Biochemist: The target is a DUF2835 domain-containing protein from Oceanospirillaceae: MMQRIIVDLNISSDEYLRYYQGDARTVLAYSTDGRKVRFPAGVLQRVVTRDGVRGRFAILFNQQGKFEGIERVG

The starting nanobody, numbered sequentially along its chain, is: EVQLVESGGGLVQPGRSLTLSCAASGFTFIPLGMGWYRQAPGKQRELVAAIVRDVALYADSVKGRFTISRDNAKNSIYLQMNSLRPEDTALYYCAAILDDDGDRYWGQGTQVTVSS

Here is the predicted structure of the unmutated complex.
């Protein structure tokens, strides 16, 4: 069973580059229902634009809490 | 095996241009992101430019002077470096990021020296 968590992200291109600069790092975001969500910053590669990562996204996890995907939803 | 091979470095005078190339081989899947990093003596390795899918991103220190591009047919990325300054002197590395965990594969590096 796949868990689906909706987050709003507002990451500038400069902030995104800091993730790209360093060692593997996690992103901390809050879901639309107020929960803390941590996921690997590398997943942002799927959704980054020239303006960074901005908008509403669904983050997909398996039942063990391992990242499975990300998609823009708004 | 995965290999990244940089070329195009050298000694140039300030204000001149160089083009770096990075040829990638041995990947089962084409990486979403590739980029150029540099390390000057006594400094930490820093990101210069990244290309993620078709999105190019640049460190502030090189915006307007450097251009990253990708040729998927050749599995290669390039860094056009214009208006070179002594501060650009560094060992330049190509890197690829293959998965969501952000593990990087690195080349051996190519030296760029900008001096009178």
């Amino acid at each position: 069973m796949m868990q689906r968590i909706i987050v709003d992200l507002n990451i500038s291109s400069d902030e995104y580059l800091r993730y790209y600069q360093g060692d593997a790092r996690t992103v901390l975001a809050y879901s639309t229902d107020g929960r803390k969500v941590r996921f690997p910053a590398g997943v942002l590669q799927r959704v980054v634009t020239r303006d960074g990562v901005r908008g509403r996204f669904a983050i997909l996890f398996n039942q063990q809490g391992k990242f499975e995907g990300i998609e823009r939803v708004g | 095996e995965v290999q990244l091979v940089e070329s195009g470095g050298g000694l140039v005078q300030p204000g001149r241009s160089l083009t770096l190339s990075c040829a990638a081989s041995g990947f089962t899947f084409i990486p979403l992101g590739m980029g150029w990093y540099r390390q000057a003596p006594g400094k930490q390795r820093e990101l210069v430019a990244a290309i993620v899918r078709d999105v190019a991103l640049y460190a502030d220190s090189v915006k307007g002077r450097f251009t990253i591009s990708r040729d998927n047919a050749k599995n290669s990325i390039y860094l056009q470096m214009n208006s070179l300054r002594p501060e650009d002197t560094a060992l330049y590395y190509c890197a690829a990021i293959l998965d969501d965990d952000g593990d990087r594969y690195w080349g051996q590096g190519t030296q760029v020296t900008v001096s009178s």

Structural biologist: All structures and effects on binding here are computed, not measured, and reflect how a prediction model rates the interface.

Biochemist: What does M34E, in the binder's CDR1, do in the first round?

Structural biologist: M34 only grazes target Y20, and the mutation is computed to be unfavorable. E34 makes a backbone hydrogen bond to Y20, but binder D100 loses its own to target G42. The charge may disturb a position that usually faces the nanobody's core. M34 stays.

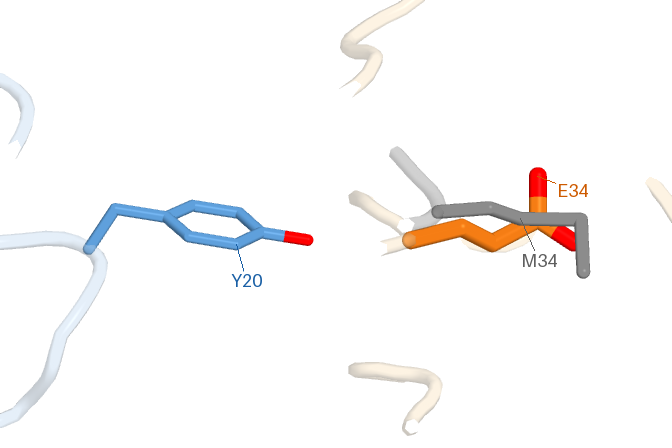
M34E beside target Y20, with the old side chain gray, the new one orange and the target blue. Only one of the repeated predictions is pictured each time, with dashes for its possible hydrogen bonds; the discussion ignores those that don't recur across predictions.

Biochemist: And D101L, in CDR3?

Structural biologist: D101 has marginal contact with target P40. Leucine is superior by the score and enters the working design. It merely brushes target R25, while binder I97 and D100 lose some contacts, so the contacts don't explain the gain.

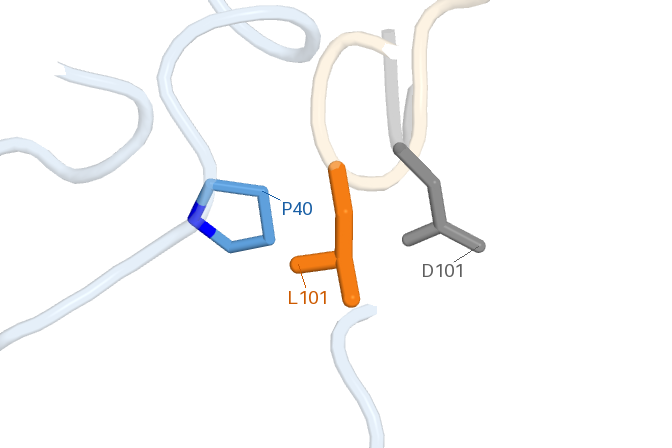
D101L with target P40.

Biochemist: What about R53P, in CDR2?

Structural biologist: R53 hydrogen-bonds to the target backbone at Q45 and V48. With proline the modelled interaction gets far weaker, so arginine stays. P53 hardly reaches Q45, and binder V52 loses contact with V48. Proline cannot donate hydrogen bonds and may also distort the loop.

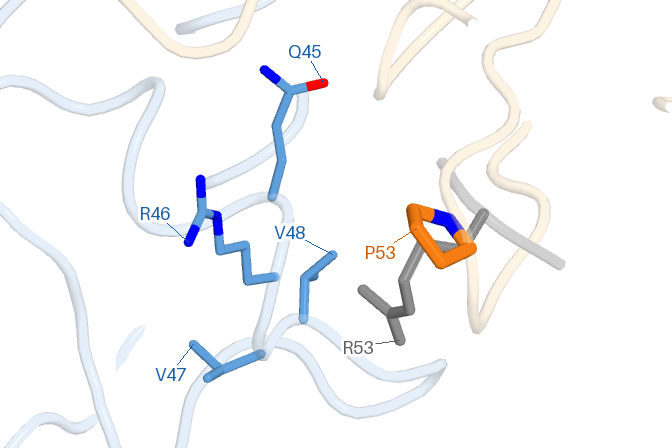
R53P with target Q45, R46, V47 and V48.

Biochemist: How does L57D fare?

Structural biologist: This CDR2 leucine rests against target Y16 and L17. Aspartate is predicted to destabilize the complex greatly and is dropped. The binder can't be placed reliably, so new contacts are unknown, but a charge probably suits that nonpolar patch poorly.

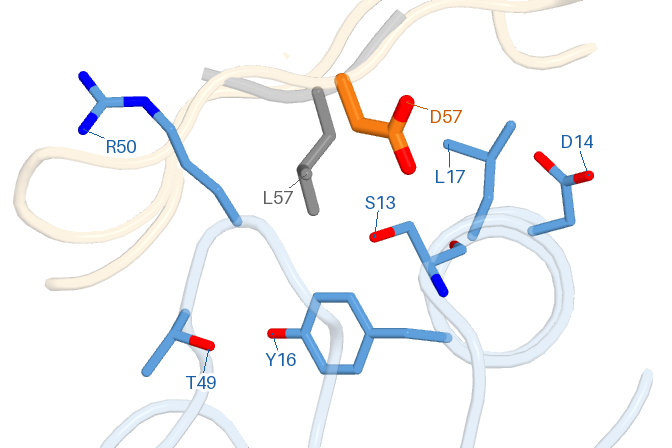
L57D amid target residues including Y16 and L17.

Biochemist: What happens with V52Y?

Structural biologist: V52, also in CDR2, sits against target Y20, Q45 and V48. Tyrosine is far inferior by the score, and valine remains. There is no trustworthy binding geometry to inspect, though burying a hydroxyl in this largely nonpolar spot could be costly.

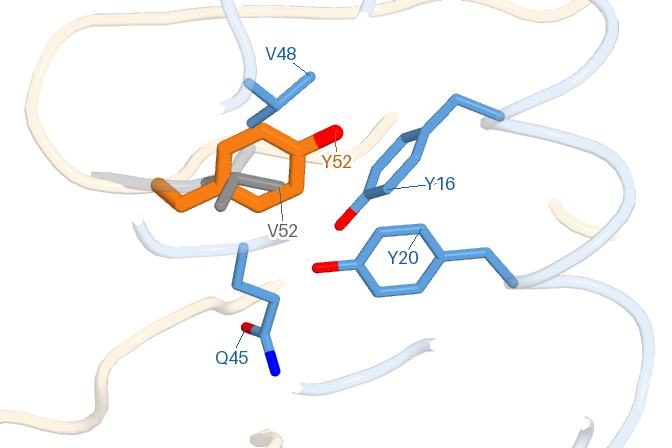
V52Y with target Y16, Y20, Q45 and V48.

Biochemist: And A50M, in the same CDR?

Structural biologist: A50 contacts target Y20. The mutation is computed to be favorable and joins D101L in the working design. Methionine reaches both L17 and Y20 on the target, plausibly filling hydrophobic space that alanine leaves empty. Elsewhere, binder D100 regains its backbone bond to target G42 and salt bridge to R46, although binder V52 loses contact with Y20.

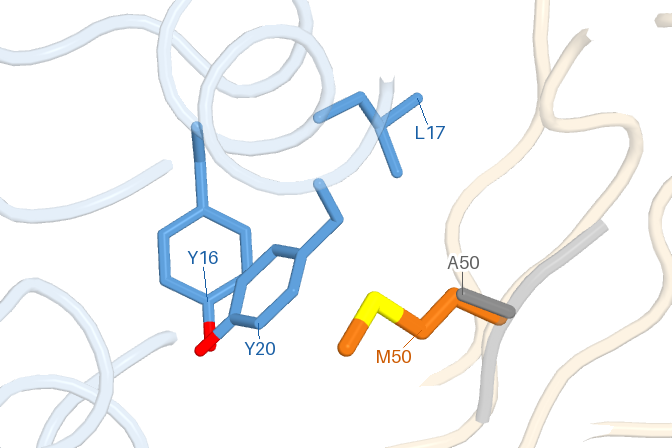
A50M beside target Y16, L17 and Y20.

Biochemist: Back in CDR3, what does L101W do?

Structural biologist: L101 now lies against target P40 and makes a backbone hydrogen bond to R25. Tryptophan is about level by the score, so leucine stays. W101 keeps the P40 contact without that bond, and binder D100 also meets P40. The extra bulk seems to add little.

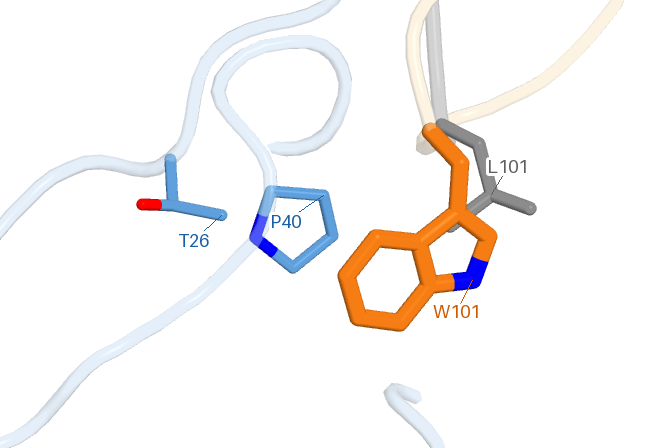
L101W with target T26 and P40.

Biochemist: How about V52L?

Structural biologist: In the working design, V52 touches target Q45 and V48. The modelled interaction gets weaker with leucine, which is set aside. L52 adds target Y16, but binder G33 loses its backbone hydrogen bond to Q45. Leucine's shape may fit awkwardly enough to shift its neighbors.

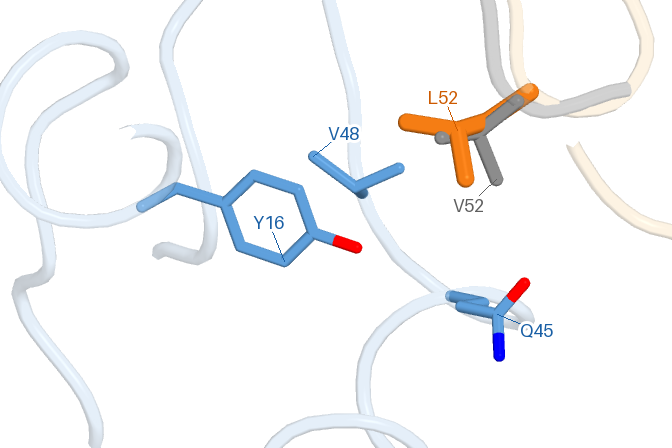
V52L with target Y16, Q45 and V48.

Biochemist: What comes of D100V?

Structural biologist: This CDR3 aspartate pairs backbones with target G42, touches V43 and forms a salt bridge with R46. Valine is computed to be roughly neutral and isn't adopted. It keeps the backbone bond and nestles against target P40, G42 and F67, while binder G33 loses its bond to Q45. New packing may offset the lost polar contacts.

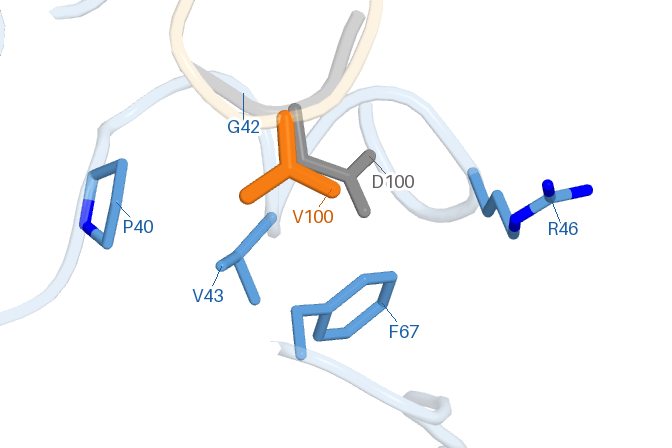
D100V among target P40, G42, V43, R46 and F67.

Biochemist: And the round with V52F?

Structural biologist: Valine again starts against target Q45 and V48. Phenylalanine is predicted to stabilize the complex and is carried forward. It keeps both contacts and adds target Y16 and Y20, which binder L57 and M50 respectively give up. A flat, nonpolar ring may fit where branched leucine and hydroxyl-bearing tyrosine don't. The tyrosine variant lacks A50M, though, so the hydroxyl isn't the only difference.

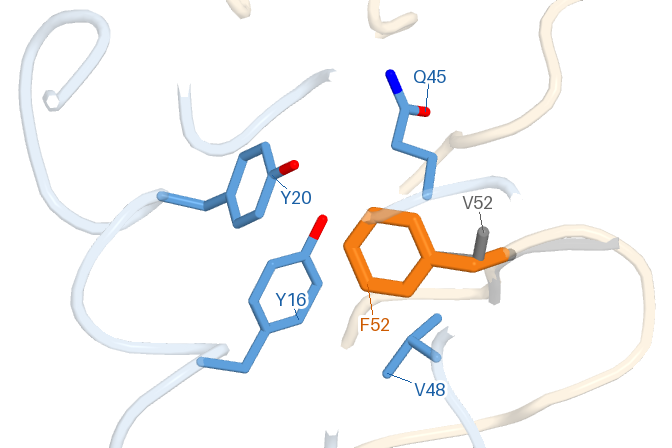
V52F with target Y16, Y20, Q45 and V48.

Biochemist: What does R53P do next to F52?

Structural biologist: R53 now leans on target R46 and hydrogen-bonds to the backbone of Q45, R46 and V48. Proline is inferior by the score and is left out. It only skims Q45, and although binder V55 gains target V48, that probably can't replace the hydrogen bonds.

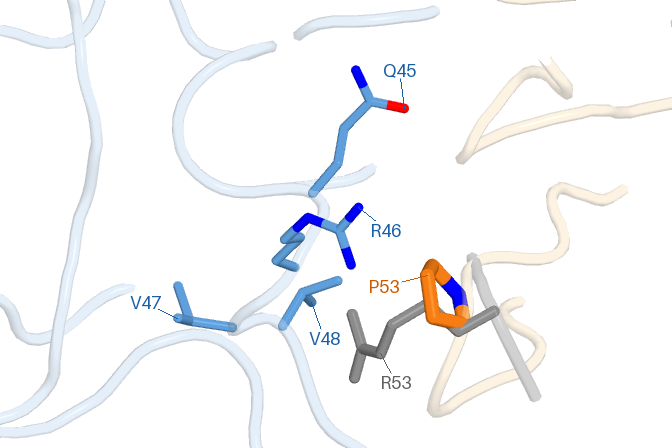
R53P beside target Q45 through V48.

Biochemist: And R53A?

Structural biologist: The arginine starts with those same backbone bonds. Alanine is computed to be unfavorable, so R53 stays. A53 makes no lasting contact with the target. Since alanine lacks proline's backbone constraint, losing arginine's side chain is the likely shared cost.

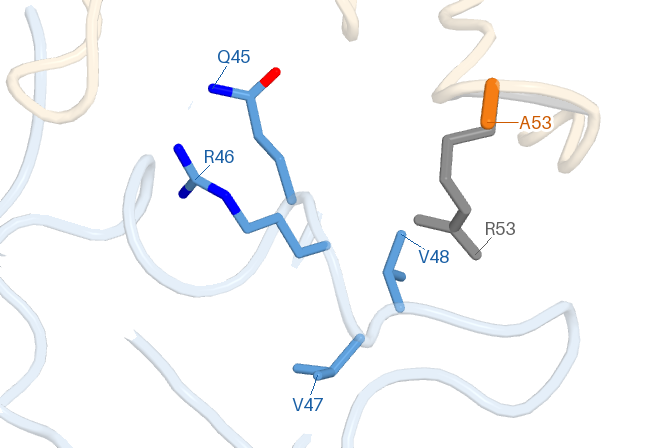
R53A beside target Q45 through V48.

Biochemist: What about A59R, at the end of CDR2?

Structural biologist: A59 scarcely meets target L17. The modelled interaction is essentially unchanged, and alanine is retained. Arginine only brushes target L17 and Q21, suggesting a peripheral position.

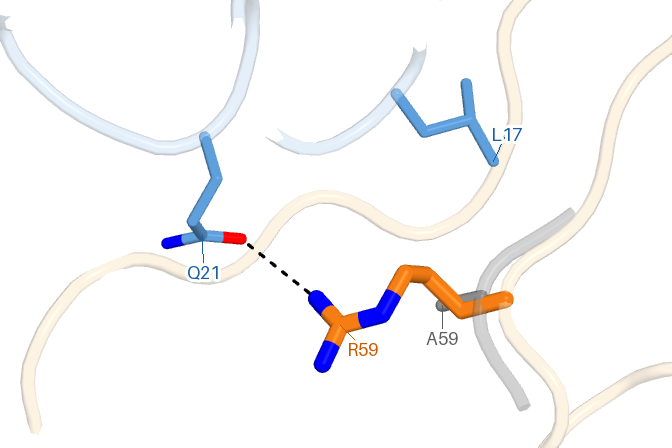
A59R with target L17 and Q21.

Biochemist: How does G102D, in CDR3, turn out?

Structural biologist: G102 lightly touches target A24. Aspartate is predicted to destabilize the complex and isn't kept. It gains a backbone hydrogen bond to target R25, but binder D100 loses its bond to G42 and salt bridge to R46. Adding a side chain may rearrange the loop.

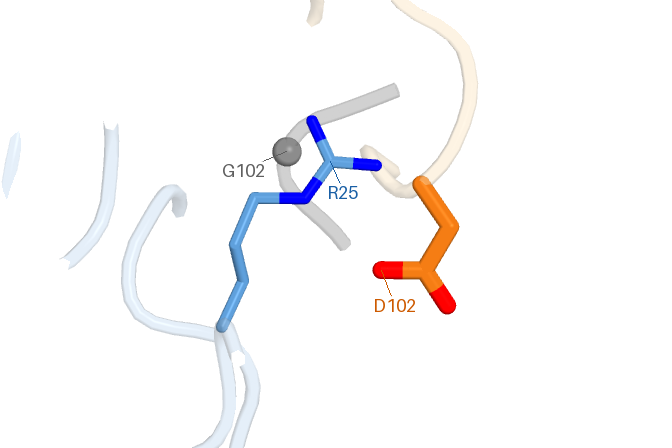
G102D near target R25, with the old binder laid onto the new pose.

Biochemist: And G102F?

Structural biologist: From the same faint contact with target A24, the modelled interaction gets weaker, so glycine remains. Phenylalanine spreads across target Y19, Y20, R25, A41 and G42, yet binder D100 loses the same interactions and binder I97 leaves Q45. Both replacements suggest that glycine's small size or flexibility helps seat CDR3.

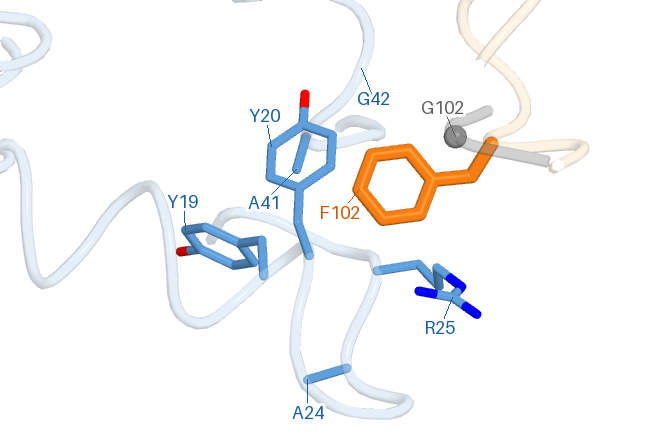
G102F among target Y19, Y20, A24, R25, A41 and G42.

Biochemist: What does L57N do?

Structural biologist: L57 now lies against target S13 and L17. Asparagine is far inferior by the score and is discarded, even though it hydrogen-bonds to S13 and still touches L17. Binder I97 also loses target Q45. Together with aspartate, this suggests that position 57 needs a hydrophobic side chain.

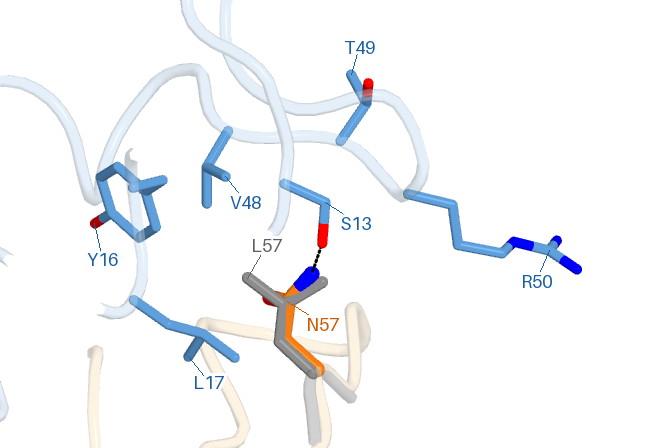
L57N amid target residues including S13, Y16 and L17.

Biochemist: Which design is best overall?

Structural biologist: The one carrying A50M, V52F and D101L. It is far superior to the start by the score, and its interface is predicted with confidence: EVQLVESGGGLVQPGRSLTLSCAASGFTFIPLGMGWYRQAPGKQRELVAMIFRDVALYADSVKGRFTISRDNAKNSIYLQMNSLRPEDTALYYCAAILDDLGDRYWGQGTQVTVSS

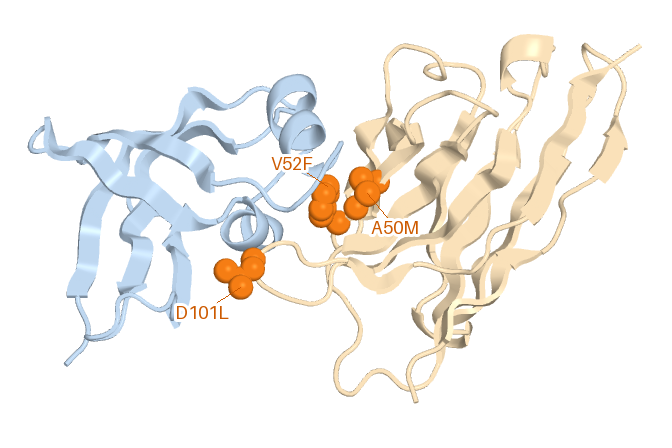
The final complex, with the target pale blue, the binder pale orange and the mutated side chains as orange spheres.

Biochemist: So what does this target want from a binder?

Structural biologist: The predictions favor a hydrophobic CDR2 face: methionine at 50 against target L17, phenylalanine at 52 among Y16, Y20, Q45 and V48, and leucine at 57 beside S13 and L17. Next to that face, they favor arginine at 53, bonding to the target backbone at Q45, R46 and V48.

In CDR3, leucine at 101 near target P40 is preferred to aspartate, and tryptophan does about as well as leucine. Position 100 accepts aspartate or valine, both pairing backbones with target G42, and 102 does best as glycine. Binder L32, G33, Y37, L47, I97 and R104 also form the modelled interface around target Y20 and Q45, though no mutation tests them.

The predictions argue against glutamate at 34, leucine or tyrosine at 52, proline or alanine at 53, aspartate or asparagine at 57, and aspartate or phenylalanine at 102. They also favor judging the interface as a whole, since a residue can gain contacts while its neighbors lose theirs.